User: The target is a HotDog ACOT-type domain-containing protein from Globicatella.

Target sequence: MEKNEKYCQDSRTVTTHYILPSDTNGHGTLYGGRLMEMIDSVAYLAFAKHTRLVGVTASMDQLNFIAPLPEGDAVTIDTFVSGVSNRSVEVFCKVTGEHPQKGKTYLAATAFLTFVATQKPEHPEGIVAVIPQTDEEKLVCEGYERRRTARLNDREKDKEFNNRLTLN

Starting antibody Fv, with heavy (HC) and light (LC) chains each numbered sequentially: VH: EVQLVESGGGLVQPGGSLRLSCAASGFDSSNSIMNWVRQAPGKGLEWVGQIEVKSKSYTTHYAESVKGRFTISRDDSKNSLYLQMNSLKTEDTAVYYCARQYFPTRVITYWGQGTTVTVSS VL: DIVMTQTPLSLSVTPGQPASISCKSSQSVLDDEDITYLNWVLQKPGQSPQRLIYEVSDRFSGVPDRFSGSGSGTDFTLKISRVEAEDVGVYYCMQGEGLITFGQGTKLEIK

Folding the sequences together gives this model.
């Protein structure tokens, strides 16, 4: 049985929101928790489109807040699958803002999220590999193995740290 | 219908060189780890080496018995895998198989029919 | 450098009777996601190797359900519930966690 191949575009999930007063903190900018919620939900859809499996968020990595997102701007959450392993999937998230009166877009945040499939894939191919096509997709996907290795190394170090934490 | 077809085997003297090819069809080889496995007459299977997928920079790995003498390459535009064998020894006499390994699960799935290499004077 | 050790190396079975092949690894074959890369391959007389079992216990498409794999840790088993004439050949366990290694093979014959 020949496995199906998937491109970054096949999982790409993009949403745009108008930033309302109810979305902002005391400084008139999008609340960080609200943004993280948007990122996680949109990124999960990219995971689901790629895998057609049920999964859970295992981590949100390298979340970099680059620029504030003020009330009255539009925020766009743009996600695609950037790498796969046997049971986990990395999703890249690019957050851009746009000031409507100026029509100028700016980079507001980036993140990588790792989702873990909670179902065993039905085929020996497992989770289908992702293929980048655009220069940006290639740039992002090229770094996947380095990012994954770093996460695994940190997980080993974190096991000892976590075991020393109290559970009272 | 996935197929792997090896070619290029033959009789060669010790110290000689030979280049094996593996033509893949029915799948896009760029998404697969490709392996060479050999079997000496009357013996079991012995892994020879592999070449990784593009996303892992086509990194190659070799069994110690062939390191420095054998070179694996691939041409994804032709769906082909190659094994360049130099400084051949009589112990390299075997049937050479190419084998597809899924990435990222690393499951070995499809094997070719093999091509025979005989190294003797 | 993971060594795979099969027992027995030769097995002679009356048709219709069960067969069992053991495979032990020198170290764990789990990956960093707790996936066990243990596979079984069959080489029938005069043929190239063919896929049988992946991930310890999963049969490839077209493999009869009389074949079953089991095991955990470093100890794995392939069982054939009722051996048929077409089952003759050499069975290899193999691991793919690191660089591929094979067991020595187990030759199955019909009495």
């Amino acid at each position: 049985m020949e496995k199906n191949e998937k491109y970054c575009q096949d999982s790409r999930t993009v949403t745009t929101h108008y930033i309302l007063p109810s979305d902002t903190n005391g400084h008139g900018t999008l609340y960080g928790g609200r943004l993280m919620e948007m990122i996680d939900s949109v990124a999960y859809l990219a995971f689901a489109k790629h895998t057609r499996l049920v999964g859970v968020t295992a981590s949100m990595d390298q979340l970099n807040f680059i620029a504030p997102l003020p009330e009255g701007d539009a925020v766009t959450i743009d996600t695609f699958v950037s790498g796969v392993s046997n049971r986990s999937v990395e999703v890249f998230c690019k957050v851009t803002g746009e000031h409507p009166q100026k029509g100028k877009t700016y980079l507001a945040a980036t993140a990588f999220l790792t989702f873990v499939a909670t179902q065993k894939p039905e085929h020996p191919e497992g989770i289908v590999a992702v293929i980048p096509q655009t220069d940006e997709e290639k740039l992002v996907c090229e770094g996947y193995e380095r990012r994954r290795t770093a996460r695994l190394n940190d997980r080993e170090k974190d096991k000892e740290f976590n075991n020393r934490l109290t559970l009272n | 219908e996935v197929q792997l077809v090896e070619s290029g085997g033959g009789l060669v003297q010790p110290g000689g060189s030979l280049r094996l090819s593996c033509a893949a069809s029915g799948f896009d080889s760029s998404n697969s780890i490709m392996n060479w496995v050999r079997q000496a007459p009357g013996k079991g299977l012995e892994w020879v080496g592999q070449i990784e997928v593009k996303s892992k920079s086509y990194t190659t790995h070799y069994a110690e018995s062939v390191k420095g003498r054998f070179t694996i390459s691939r041409d994804d535009s032709k769906n082909s895998l190659y094994l360049q064998m130099n400084s051949l020894k009589t112990e390299d006499t075997a049937v050479y198989y190419c084998a597809r390994q899924y990435f990222p699960t690393r499951v070995i799935t499809y094997w070719g029919q093999g091509t025979t290499v005989t190294v003797s004077s | 450098d993971i060594v795979m050790t099969q027992t027995p190396l030769s097995l002679s079975v009356t048709p219709g009777q069960p067969a069992s092949i053991s495979c032990k690894s020198s170290q764990s074959v789990l990956d960093d996601e707790d996936i066990t890369y243990l596979n079984w391959v069959l080489q029938k007389p005069g043929q190239s190797p063919q896929r049988l079992i992946y991930e310890v216990s999963d049969r490839f498409s077209g493999v009869p359900d009389r074949f079953s794999g089991s095991g955990s840790g470093t100890d794995f088993t392939l069982k054939i519930s009722r051996v048929e004439a077409e089952d003759v050949g050499v069975y290899y366990c193999m691991q793919g966690e690191g660089l591929i290694t094979f067991g020595q093979g187990t030759k199955l014959e019909i009495k």

Expert: All structures and binding effects here come from prediction, not laboratory measurement.

User: The first step is HC T to N at position 105. T105 rests against target N86 and hydrogen-bonds to the P124 backbone. Is predicted binding increased, decreased or unchanged?

Expert: Increased, so this becomes the current lead. HC N105 keeps both contacts and also bonds to the backbone of target E125, probably because its amide reaches farther than the hydroxyl.

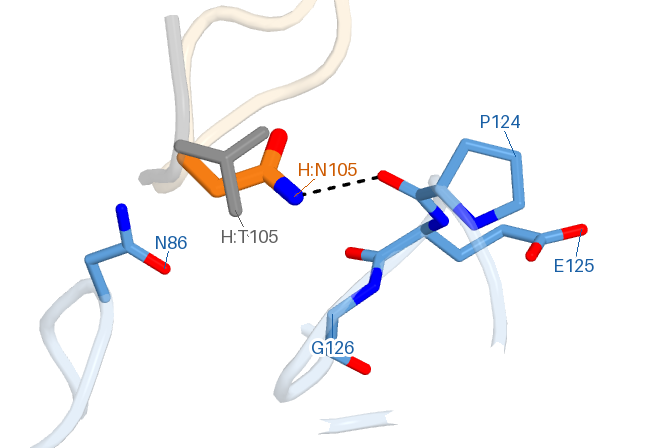
HC T to N at position 105, with the old side chain gray, the new one orange, and target N86, P124 and E125 blue. Dashes in these pictures mark polar contacts in a single prediction; the text counts only contacts that most of the models share.

User: HC Y102 lies against target P124 and E125. With Y to L at position 102, is predicted affinity gained or lost?

Expert: Much is lost in the prediction. HC L102 still touches both residues, so the contacts explain little; a flat ring may fit this loop better.

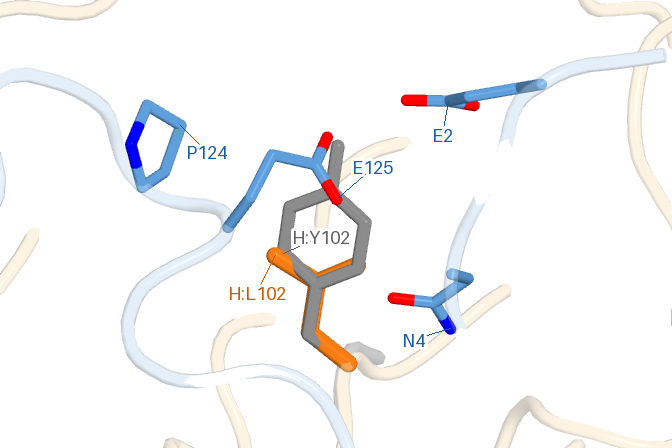
HC Y to L at position 102, near target P124 and E125.

User: Next come HC F to L at position 27 and LC Y to L at position 54. F27 grazes target M1 and E2, while framework Y54 meets target P124. Is this a worse binder than the current lead?

Expert: Yes, it is predicted to be far worse. No reliable pose emerges, and neither edit can be blamed individually.

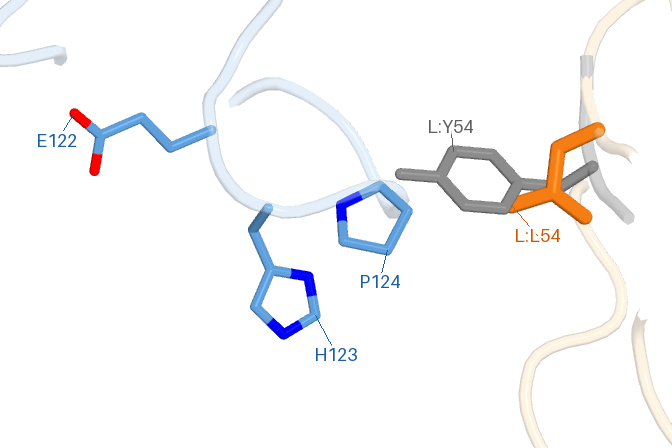
LC Y to L at position 54, near target E122, H123 and P124.

User: LC E33 hydrogen-bonds along target S85 to S88 and forms a salt bridge with R148. Does E to W at position 33 reduce affinity?

Expert: Yes, computed affinity falls sharply. The pose shifts, and LC W33 lies against target A58 and V116. A bulky indole presumably cannot replace a carboxylate in that polar network.

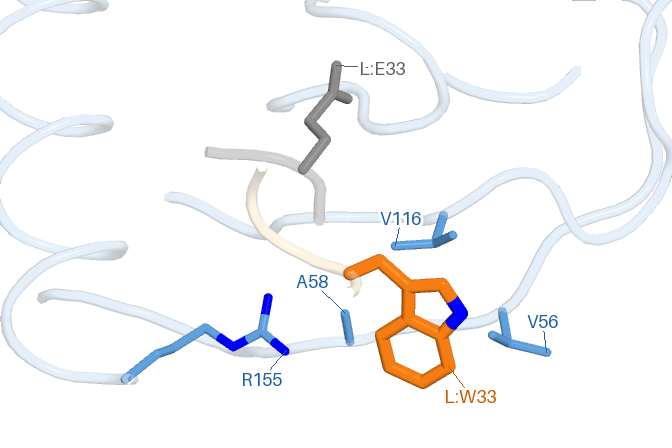
LC E to W at position 33, with the old binder overlaid on the new pose, near target A58 and V116.

User: HC N31 hydrogen-bonds to target E5. How would you classify the effect of N to L at position 31?

Expert: Predicted binding is about unchanged, and the current lead stays. HC L31 touches target E5 and I131, perhaps trading the hydrogen bond for packing of similar value.

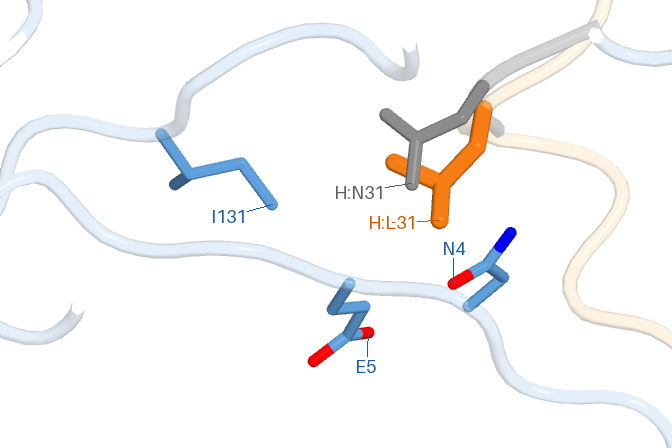
HC N to L at position 31, near target E5 and I131.

User: LC D31 only brushes target N86. Tell me whether D to G at position 31 gains or loses affinity.

Expert: It is predicted to lose a great deal. LC G31 makes no lasting contact, and HC salt bridges to target E2 and E145 disappear. Glycine may loosen CDR-L1 and unsettle the wider interface.

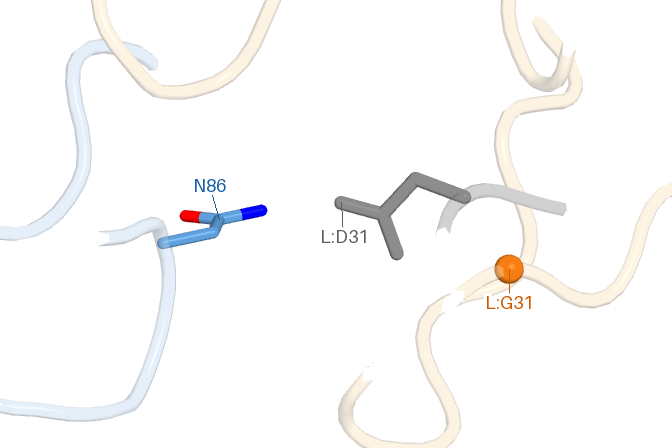
LC D to G at position 31, near target N86.

User: This step pairs HC G to E at position 26 with HC N to P at position 31. G26 bonds backbone to backbone with target E2, and N31 bonds to target E5. Is binding worse?

Expert: Yes, modelled binding is worse. HC E26 has no stable partner, HC P31 touches target A129, and HC R100 loses its salt bridge to target E2. Either added charge near an acidic stretch or proline's rigidity could be responsible.

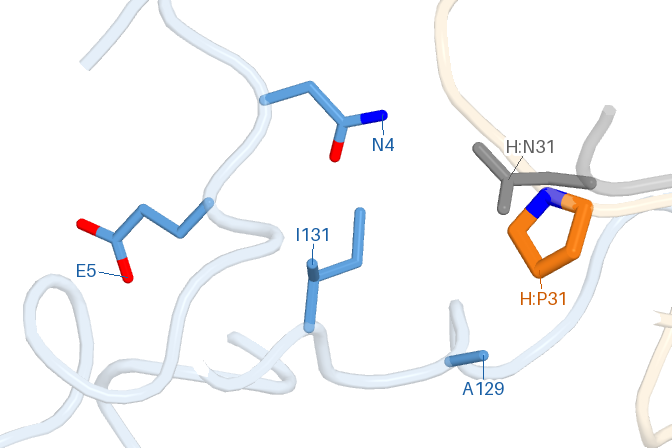
HC N to P at position 31, near target E5 and A129.

User: LC F60 sits against target P124. Does F to D at position 60 reduce affinity?

Expert: Yes, predicted affinity drops steeply, with no dependable pose. Aromatic rings stack well on proline, and a small charged group probably cannot substitute.

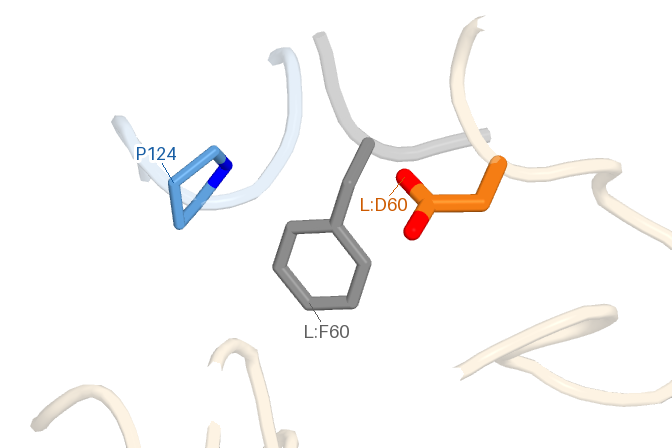
LC F to D at position 60, near target P124.

User: Now HC N to L at position 31 comes with LC E to D at position 33. N31 bonds to target E5, while E33 engages target S85 to S88 and R148. Is binding increased, decreased or unchanged?

Expert: Predicted binding is increased, and both edits enter the current lead. HC L31 rests on target E5. LC D33 keeps the hydrogen bonds without the R148 salt bridge, and LC D31 gains a bond to target N86. The shorter acid may seat the loop more snugly. The leucine alone is neutral, which points to the aspartate or the combination.

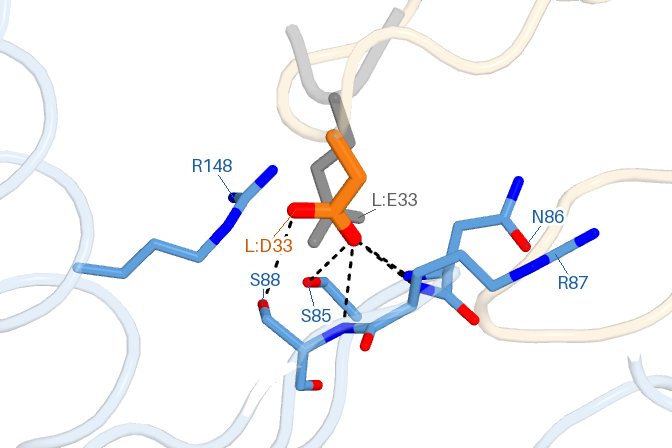
LC E to D at position 33, near target S85 to S88 and R148.

User: Consider HC P to I at position 104 with HC N to H at position 105. P104 touches target V84, S85, V128 and A129; N105 contacts target N86, P124 and E125. Is affinity gained or lost?

Expert: A large loss is predicted, and the pose is uncertain. Larger side chains may crowd the CDR-H3 tip, though their effects cannot be separated.

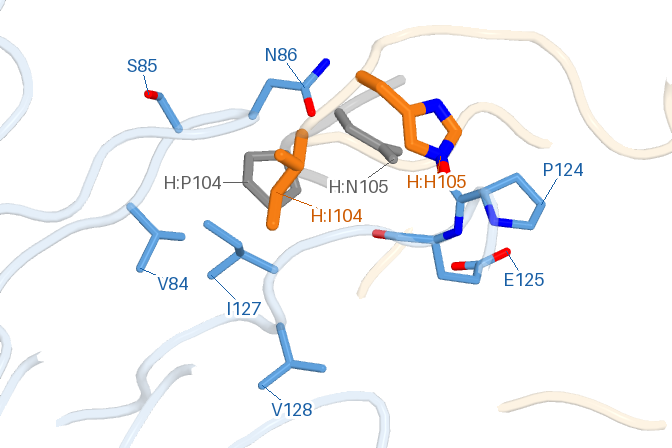
HC P to I at position 104 and N to H at position 105, near target V84 to N86, P124 and E125.

User: HC G26 has its backbone bond to target E2. Is the variant with G to I at position 26 worse than the current lead?

Expert: Yes, its computed binding is far worse. That bond goes, along with the contacts of HC F27 and R100 with target E2. Glutamate here also loses the bond, suggesting that it needs a backbone shape easiest for glycine.

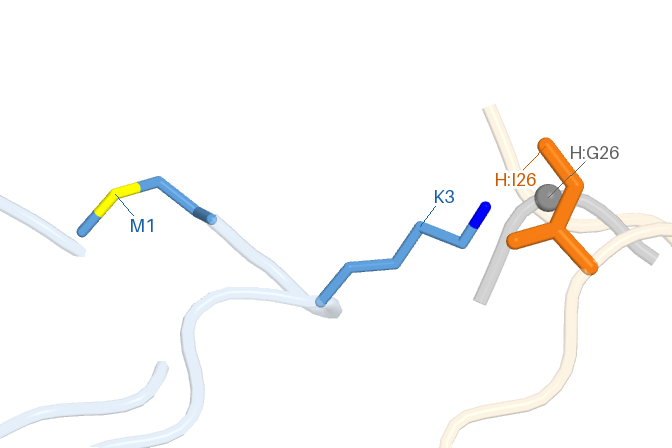
HC G to I at position 26, near target M1 and K3.

User: LC I35 leans on target N86 and R87. Does I to P at position 35 reduce affinity?

Expert: Yes, a large reduction is expected. LC P35 touches the same residues, but LC D31 loses its bond to target N86. Proline may distort CDR-L1.

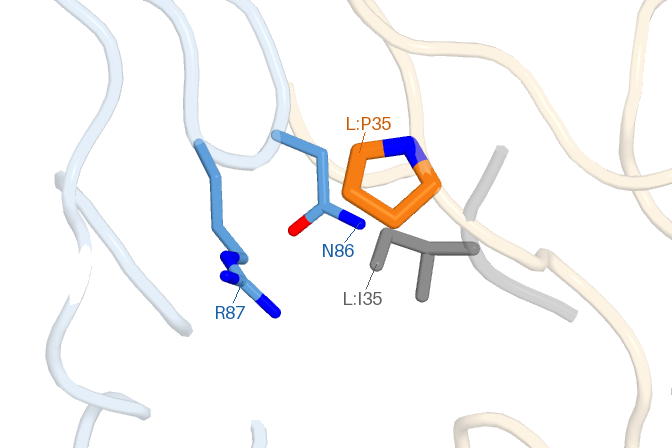
LC I to P at position 35, near target N86 and R87.

User: HC F103 contacts target A129. Classify the effect of F to I at position 103 on binding.

Expert: Greatly decreased in the prediction, with no trustworthy pose. That contact hardly explains so much; the ring may also support the shape of CDR-H3.

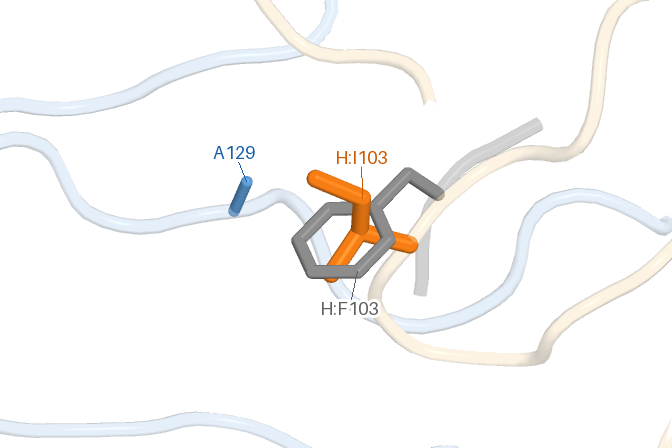
HC F to I at position 103, near target A129.

User: LC Y37 now only skims target N86. Does Y to T at position 37 gain or lose affinity?

Expert: It gains predicted affinity and joins the current lead. LC T37 has no persistent target contact, while the salt bridge to target R148 passes from LC D32 to D33. The benefit seems indirect, perhaps from giving the loop room to settle.

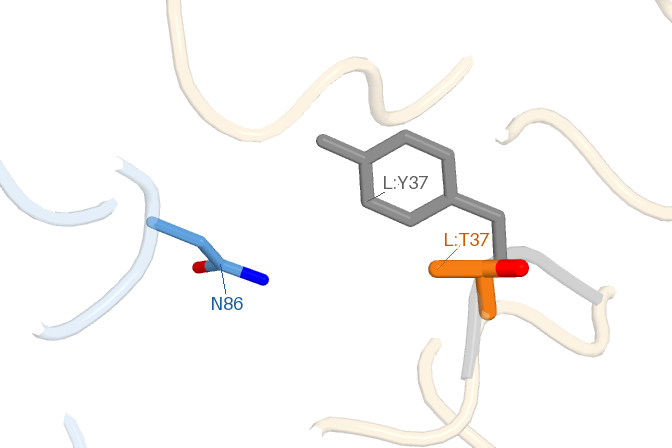
LC Y to T at position 37, near target N86.

User: HC P104 nestles against target V84, S85 and A129. Is binding worse with P to N at position 104?

Expert: Yes, it is modelled as worse. HC N104 still touches target V84 and bonds to the backbones of N86 and I127. Those bonds apparently do not make up for proline's fit and rigidity.

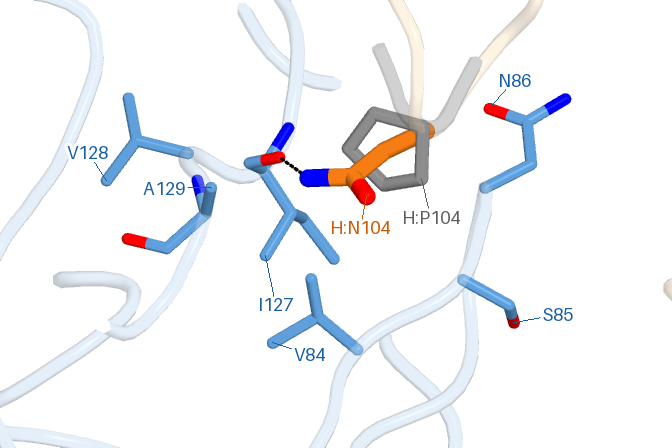
HC P to N at position 104, near target V84, N86 and I127.

User: HC D28 sits near the like-charged target E5, and HC P104 meets target V84, S85 and A129. Does D to S at position 28 together with P to N at position 104 reduce affinity?

Expert: Yes, predicted affinity falls. HC S28 makes no regular contact, HC N104 bonds to the backbones of target S85 and I127, and HC N105 loses its bond to target E125. Any relief from repulsion seems too small to offset replacing proline.

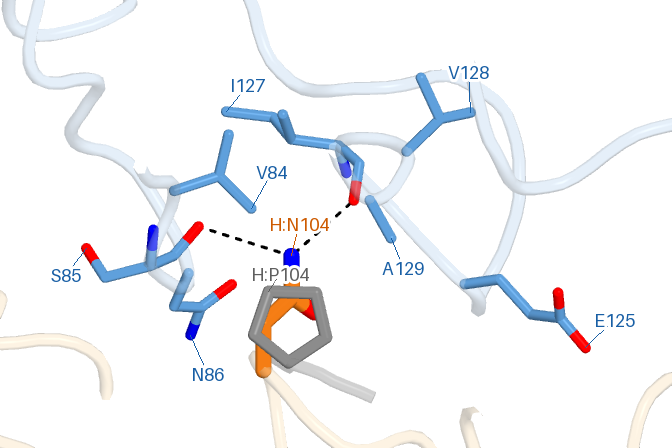
HC P to N at position 104, near target S85, E125 and I127.

User: HC N105 touches target N86 and bonds to the backbones of P124 and E125. Does N to T at position 105 leave binding increased, decreased or unchanged?

Expert: Decreased, according to the prediction. HC T105 keeps the contacts with target N86 and P124 but loses the E125 bond, mirroring the first step and suggesting that the amide's reach matters.

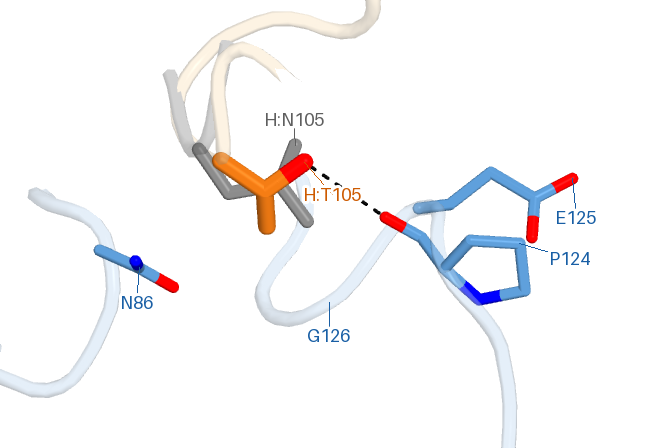
HC N to T at position 105, near target N86, P124 and E125.

User: Which design is best overall, and what does this target want?

Expert: The current lead, which is predicted to bind far better than the start. It carries HC N to L at position 31, HC T to N at position 105, LC E to D at position 33 and LC Y to T at position 37.

Its sequence: VH: EVQLVESGGGLVQPGGSLRLSCAASGFDSSLSIMNWVRQAPGKGLEWVGQIEVKSKSYTTHYAESVKGRFTISRDDSKNSLYLQMNSLKTEDTAVYYCARQYFPNRVITYWGQGTTVTVSS VL: DIVMTQTPLSLSVTPGQPASISCKSSQSVLDDDDITTLNWVLQKPGQSPQRLIYEVSDRFSGVPDRFSGSGSGTDFTLKISRVEAEDVGVYYCMQGEGLITFGQGTKLEIK

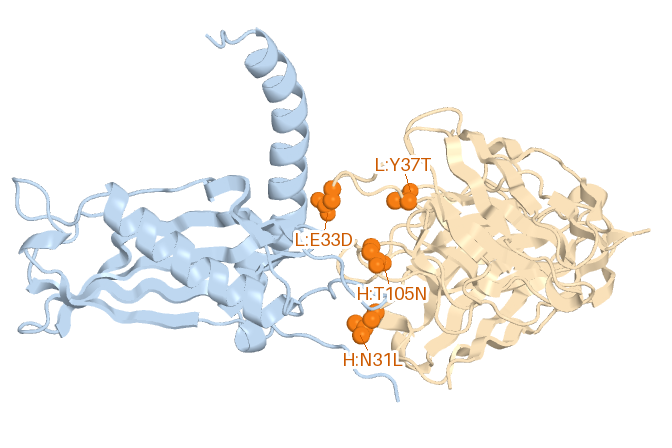
The final complex, with the target pale blue, the binder pale orange and side chains that differ from the start as orange spheres.

The predictions favor a polar grip on target S85 to S88: a short acid at LC 33, supported by LC D31 and I35, with threonine preferred over tyrosine at LC 37. Around target P124 they favor aromatic rings at HC 102 and LC 60, and possibly LC 54, which is never edited alone. CDR-H3 fares best with F103, a rigid P104 and N105 reaching the target backbone. HC G26 holds target E2, while HC 31 accepts asparagine or leucine.

They argue against replacing the rings at HC 102, HC 103 or LC 60, adding bulk at LC 33 or HC 26, and altering loop flexibility with glycine at LC 31, proline at LC 35 or the loss of proline at HC 104.